# Tuning an antibody Fv against a cinnamoyl ester hydrolase

The target, a cinnamoyl ester hydrolase from Pseudomonadota (possibly one domain of it): MTQRGRLYGCPVEFALDALGGKWKTVIIARIKQGPLRYSELRRMIPSLSDKMLTQRLADLVEIGFVVLETSPDGKGRYALTERGQDLAAALQALYDWGSVHGRAEGVRFRSDIEAAA

The starting Fv, heavy and light chains: VH: QVQLVQSGSEVKKPGASVKVSCKASGYTFEDLKISWVRQAPGQGLEWMGWILPISGYTKYGNNLQGRVTVTTDTSTATAYMEVRSLTSDDTAVYYCARPAIIGFNFTPAVWGQGTLVTVSS VL: DVVMTQSPLSLPVTLGQPASISCRSSQSLDDRFGKASLNWFQQRPGQSPRRLIYKVSNRSSGVPDRFSGSGSGTTFTLKISRVEAEDVGIYYCMQDKKYPYTFGQGTKVEIK

Predicted complex (target, then binder):
């Protein structure tokens, strides 16, 4: 038992550890719509530096949420794996909770500001 | 509010092409995919495909394979859908649509008003 | 292709009474966690479609709570708890799990 795999206090701790670090969920949201090249992700998330984007993509590939694939047009793009696709539903639930409870407490979200631009 | 405004109705002869436009406003156009769905008179909905404007990446349905091209012009925030080699079976209302927000669900939520394309000899 | 089959195709209802529309898919629409890629759209006479429900049971913004969705696997239901005059139109289920995305043939709801 103690010699195999990591021990977490509960499944939620495992999930939060996997998603830890800034920007992972933002990147997943963009790729969820369809495969994207590195430069396209940079344009969609202009506040994210090259260093940070490179590291977060490497992290997401290592944990098996994202893969670099060749698209039908022959270009390499980052896509969600099946494991990454499964995660999108959980992230939508967190999004919905945060939206309701954050607004009830007067929290402002960048998505609201971006919609006004 | 967010709007998708489509070009006006068209009448075409068999063998011609049609290009329908869908002008977006009220959000960052590049950030959300645009889907195209058609509806023949008195019939149900048929998904034709989508485009992600930031990348130009597309997916198409099977029934119009090879005859449909979707594109975007990000400088005008406009999506386009072209059907070539028209037949009377292509008579339909053509809709563009987009997801509600940049979240984790991207089903079509906001729809254009539709563009009637009539193909008659 | 995933075939989506709705029943009934025509549903005359009395104002204030419940309505129920069934949708069946030829393949399971579930993800590994039991949430299905099954969505519902409403098309009022002369109007564009509008999304009512996504991912089985999530109501879109501005959709009244008299609309609810349920189901899993291959069988799904849209319910209207008390039909109002504005609910007249055609209702479509749609799957977006597998390409090509496909719609049911529609259920026409009418006030009798």

The site spans the target's helical residues T25 to Q33, the G34 to L36 loop, and further helical patches at E40 to M44 and D86 to Y95. Antibody residues are labelled heavy or light and numbered sequentially along each chain; all others belong to the target.

Every structure and outcome here is computed, not measured. Each mutant is compared with the parent sequence, the best design so far.

## Mutant 1

Verdict on heavy W50Q + I54H?

Prediction: strongly detrimental. In the parent sequence, CDR-H2 places heavy I54 against E40, R43 and M44, while heavy W50 grazes Q33 and G34. The mutant finds no reliable binding pose, so there are no new contacts to show which mutation is responsible.

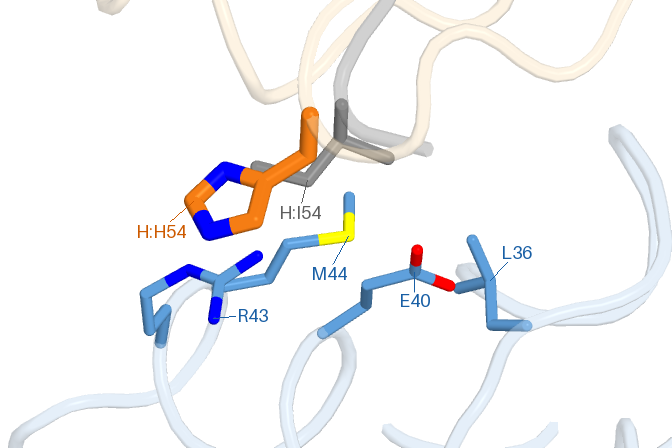
Heavy I54H beside target L36, E40, R43 and M44, with the old side chain gray, the new one orange and target residues blue. Each close-up shows one of several predicted models, with close polar atoms joined by dashes; the description keeps to bonds found in a majority of the models.

## Mutant 2

If heavy S55T + N105I went into the binder, would the complex be more or less stable?

Prediction: less stable. Heavy 55 stays at the fringe of P35, and heavy I105 keeps its backbone hydrogen bond to Q92 while adding packing there. However, heavy I54 loses its hydrogen bond to R43, heavy Y57 leaves P35, and heavy F104 leaves Y95. The bulkier, branched side chains may unsettle their neighbours.

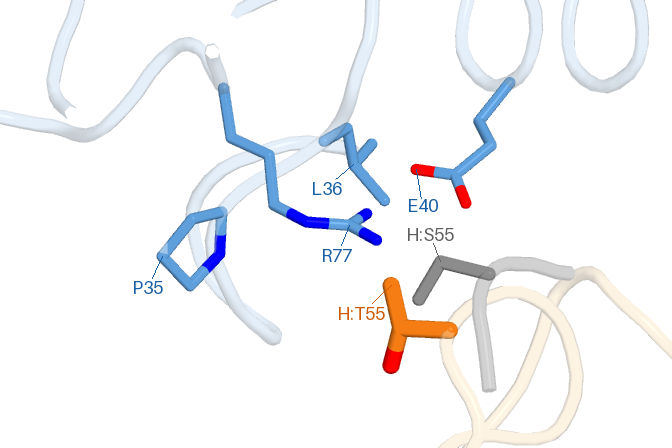
Heavy S55T beside target P35, L36, E40 and R77.

## Mutant 3

Is heavy F104L + light F33L harmful or helpful?

Prediction: neither, apparently. Heavy F104, in CDR-H3, fills a largely hydrophobic pocket formed by T25, I28, A29, L91, Q92 and Y95. Leucine reaches only the last three, and its backbone bonds to K32 instead of Q92. Light L33 rests on D86 as before. A smaller hydrophobic residue seems tolerable in both places.

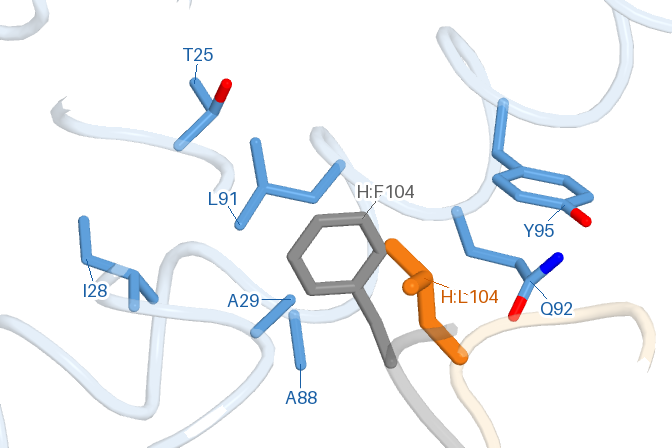
Heavy F104L among target T25, I28, A29, L91, Q92 and Y95.

## Mutant 4

Verdict on heavy K33I + F106N?

Prediction: neutral. Heavy I33 keeps the backbone hydrogen bond to Q33 and adds packing, while heavy N106 holds Q33 but gives up the ring's contact with K32. Nearby, heavy I102 gains A29 and heavy F104 loses Y95. The gains and losses may cancel.

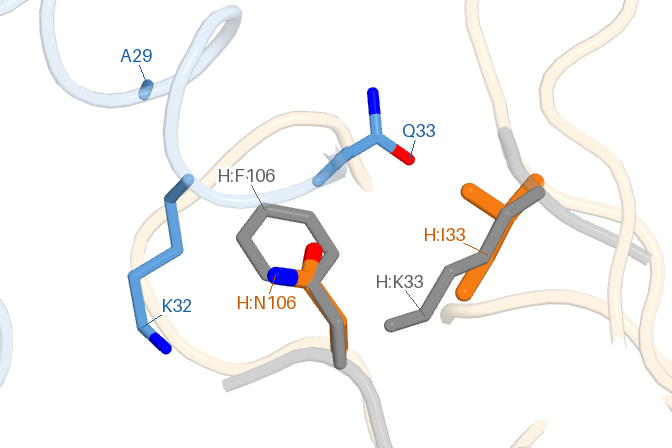
Heavy F106N + K33I beside target A29, K32 and Q33.

## Mutant 5

Would heavy D31Q + I54W make the complex more or less stable?

Prediction: much less stable. Heavy D31 originally contacts Q33 and M44, next to the patch under heavy I54. The mutant yields no trustworthy pose. This is the second ring at heavy 54 to accompany a collapse, suggesting limited room, though neither is tested alone.

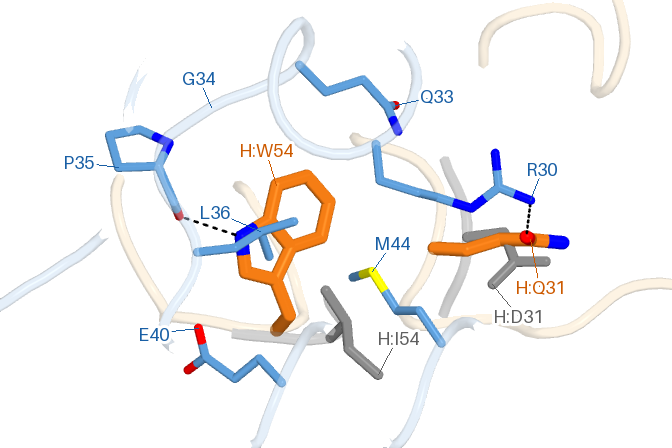
Heavy I54W + D31Q near target Q33, L36, E40 and M44.

## Mutant 6

Is heavy K33R + F106D harmful or helpful?

Prediction: helpful, apparently. Heavy F106 merely lies against K32 and Q33, whereas aspartate forms a salt bridge with the first and a hydrogen bond with the second. Heavy R33 adds hydrogen bonds to the backbone of both. Mutant 4 changes the same positions without gain, so matching charges and hydrogen-bond partners probably matters here. This pair enters the parent sequence.

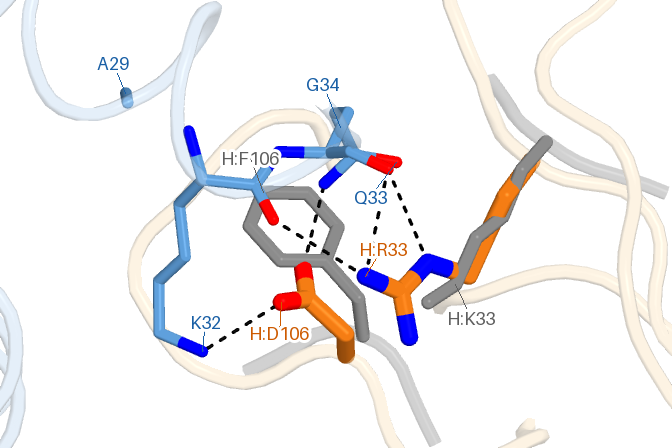
Heavy F106D + K33R beside target K32, Q33 and G34.

## Mutant 7

Verdict on heavy L52Q + I101N?

Prediction: beneficial. Heavy Q52 covers Q33, G34 and L36 just as leucine does, and heavy N101 loosens the contact with Y95. The gains appear elsewhere: heavy S55 bonds to the P35 backbone, heavy I102 reaches Q33, and heavy F104 reaches K32. The polar replacements may let both loops settle better. Both are carried forward.

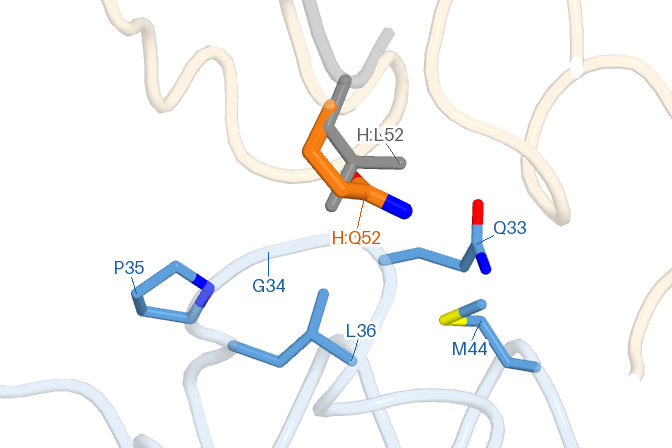
Heavy L52Q beside target Q33, G34, P35 and L36.

## Mutant 8

With heavy R33P + N105S, is the complex more or less stable?

Prediction: far less stable. Heavy S105 preserves the backbone bond to Q92, but heavy P33 loses all of arginine's hydrogen bonds to K32 and Q33. Heavy W50 and Q52 also shed contacts around the G34 loop. Proline has no hydrogen-bond donor and constrains the backbone, making it the likelier cause.

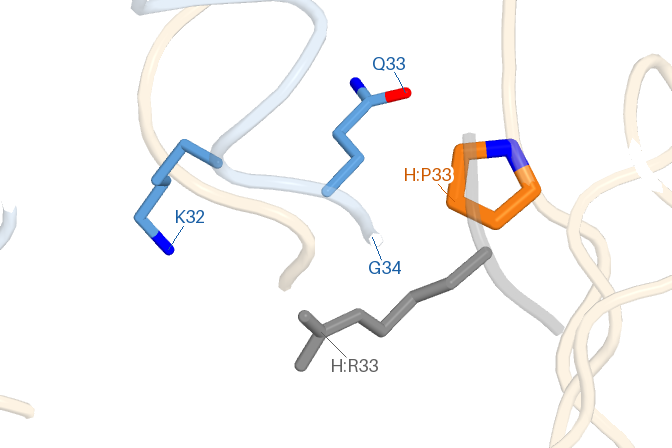
Heavy R33P beside target K32, Q33 and G34.

## Mutant 9

Is heavy Y27V + F104K harmful or helpful?

Prediction: harmful, apparently. Heavy V27 gains packing on E114, and heavy K104 forms a salt bridge with D96. Yet of the many residues the phenylalanine packs against, lysine retains only Y95. A new charge pair probably cannot repay an emptied hydrophobic pocket.

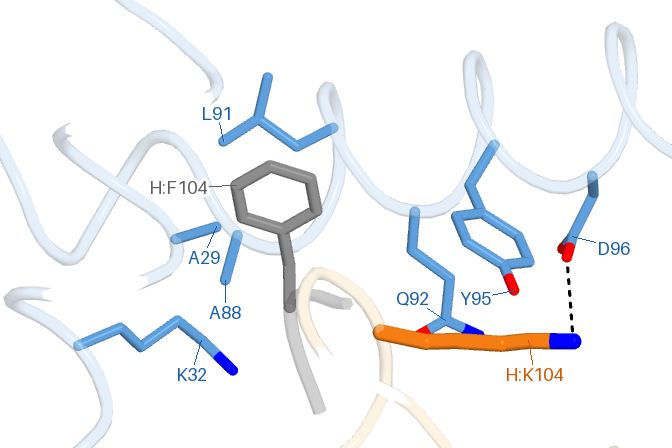
Heavy F104K among target A29, L91, Q92, Y95 and D96.

## Mutant 10

Verdict on heavy G26P + light Y54S?

Prediction: neutral. Neither heavy 26, in CDR-H1, nor light 54, in the framework, holds a lasting contact with the target before or after. Heavy N105 gains packing on Q92 and heavy I54 loses it on R43, leaving little net change.

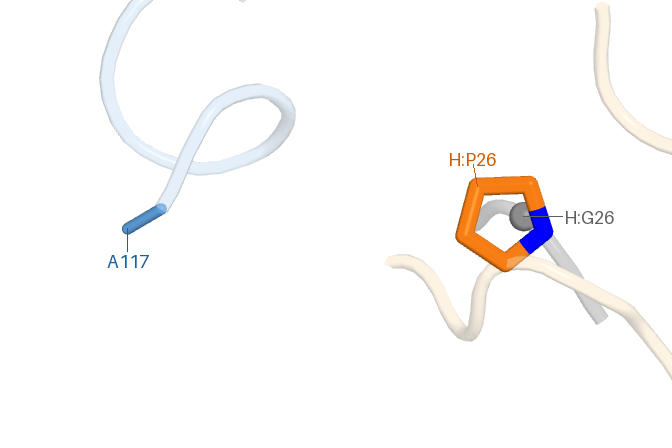
Heavy G26P with target A117.

## Mutant 11

Would heavy Q52V + I102D leave the complex more or less stable?

Prediction: much less stable. The shorter heavy V52 only brushes Q33, G34 and L36, and heavy S55 loses its bond to P35. Heavy D102 abandons isoleucine's seat on A29, R30 and Q33. A positive R30 nearby does not seem enough to make aspartate welcome, though either mutation could drive the loss.

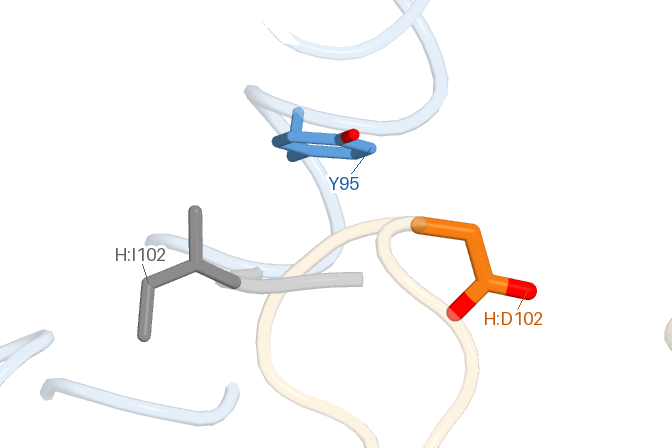
Heavy I102D with target Y95, the old binder laid onto the new pose.

## Mutant 12

Is heavy I102D + F104N harmful or helpful?

Prediction: very harmful, apparently. Heavy D102 hydrogen-bonds to Y95 and heavy N104 to Q92, but the packing on A29, R30 and most of the pocket disappears. Heavy N105 also loses its bond to Q92. New polar contacts appear to be a poor substitute for burying these two hydrophobic side chains.

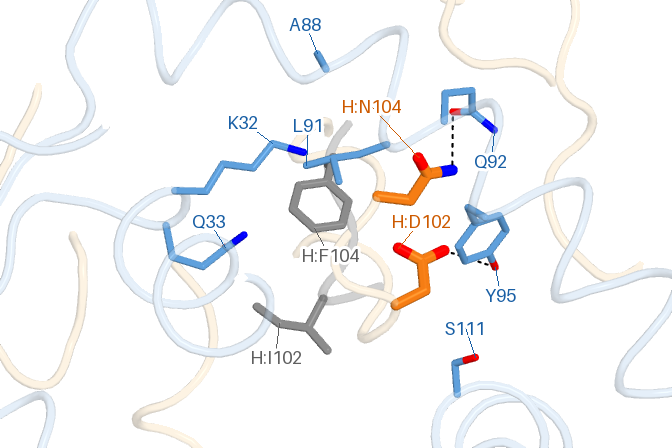
Heavy F104N + I102D near target K32, Q33, L91, Q92 and Y95.

## Mutant 13

Verdict on heavy D31I + I54V?

Prediction: beneficial. Heavy D31 sits near E114, a like charge. Isoleucine removes that presumed repulsion and packs on E114 and A115, while heavy T28 gains packing and hydrogen bonds with E114. Heavy V54 keeps E40 and M44 but releases R43. The new contacts point to heavy 31, although the pair is not separated. Both join the parent sequence.

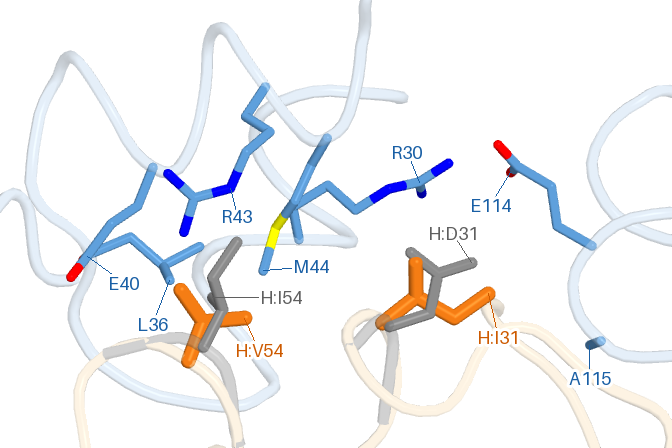
Heavy I54V + D31I near target E40, R43, M44, E114 and A115.

## Mutant 14

If heavy V54Y + N101I went in, would the complex be more or less stable?

Prediction: far less stable. Heavy Y54 adds packing and a hydrogen bond with R43, but heavy I101 loses the Y95 contact that asparagine makes in this parent sequence. Heavy I102 comes away from A29 and R30, and heavy I31 from A115. The ring may displace the binder, though undoing the earlier heavy 101 mutation could also contribute.

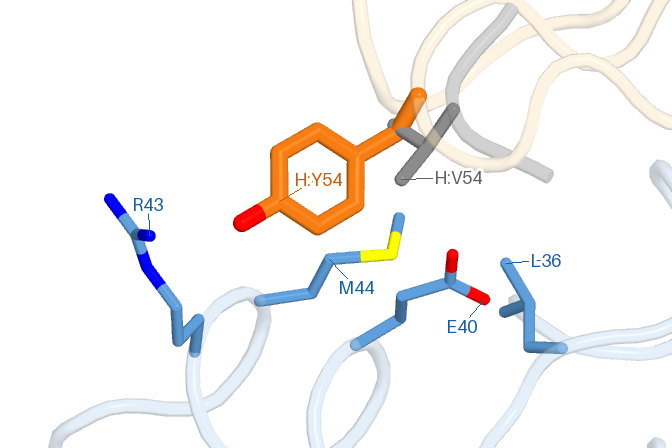
Heavy V54Y beside target L36, E40, R43 and M44.

## Mutant 15

Is heavy G26A + L32M harmful or helpful?

Prediction: very harmful, apparently. Both CDR-H1 positions make at most glancing contact, before and after. Even so, heavy T28 loses its whole hold on E114, despite new contacts from heavy Y27 to E114 and heavy E30 to R43. The effect is probably indirect, through the loop's shape.

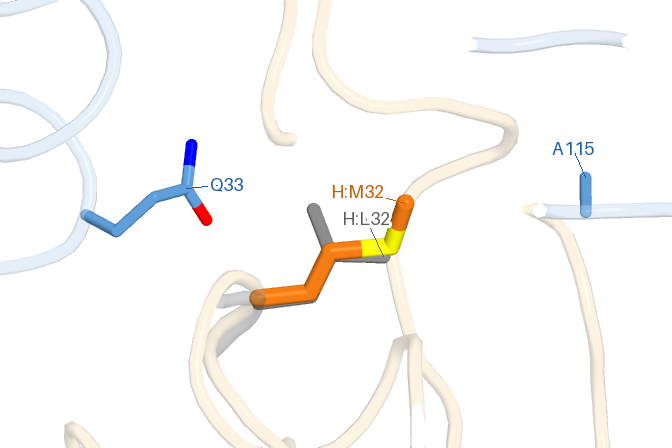
Heavy L32M near target Q33 and A115.

## Mutant 16

Verdict on heavy Y27F + L32G?

Prediction: strongly detrimental. Heavy F27 keeps packing on A115 and adds a backbone bond to it, while heavy G32 gains one to Q33. But heavy I31 leaves E114 and A115, and heavy T28 loses its backbone pairing with E114. Together with mutant 15, this suggests that heavy L32 supports the loop.

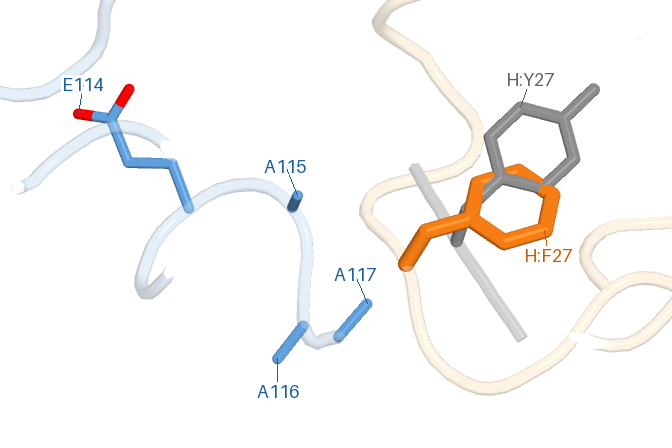
Heavy Y27F beside target E114, A115, A116 and A117.

## What this target wants

The best design is mutant 13, which carries heavy D31I + K33R + L52Q + I54V + I101N + F106D. Its modelled interface is confident, and its predicted binding is far better than at the start.

Final sequence: VH: QVQLVQSGSEVKKPGASVKVSCKASGYTFEILRISWVRQAPGQGLEWMGWIQPVSGYTKYGNNLQGRVTVTTDTSTATAYMEVRSLTSDDTAVYYCARPANIGFNDTPAVWGQGTLVTVSS VL: DVVMTQSPLSLPVTLGQPASISCRSSQSLDDRFGKASLNWFQQRPGQSPRRLIYKVSNRSSGVPDRFSGSGSGTTFTLKISRVEAEDVGIYYCMQDKKYPYTFGQGTKVEIK

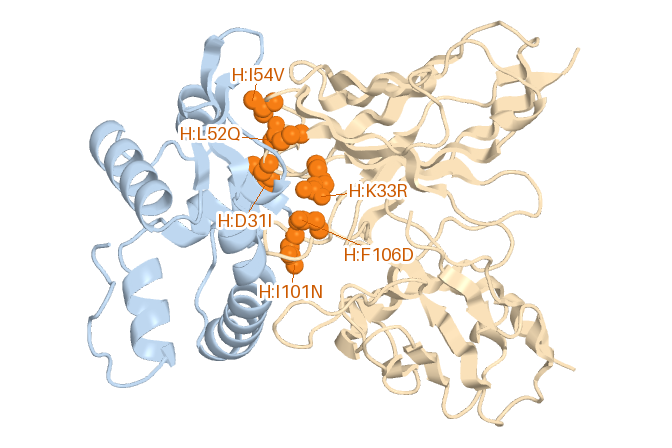
The final complex, target pale blue and binder pale orange, with side chains that differ from the start as orange spheres.

The predictions favor a hydrophobic core with matched polar contacts around it. Heavy 104 suits phenylalanine, or leucine, in the pocket by L91 and Y95, and heavy 102 suits isoleucine against A29 and R30. Target K32 and Q33 favor aspartate at heavy 106 together with arginine at heavy 33. Glutamine at heavy 52, covering Q33 to L36, does well paired with asparagine at heavy 101.

A compact aliphatic residue fits heavy 54 against E40 and M44. Near E114 and A115, the models prefer hydrophobic heavy I31 to an acid, with heavy T28 supplying hydrogen bonds. Light R32 provides salt bridges to E82 and D86, though no mutant tests it.

The predictions disfavor rings at heavy 54, polar or charged residues at heavy 102 and 104, proline at heavy 33, and replacing heavy L32. Because all mutations come in pairs, these preferences remain inferences about individual positions.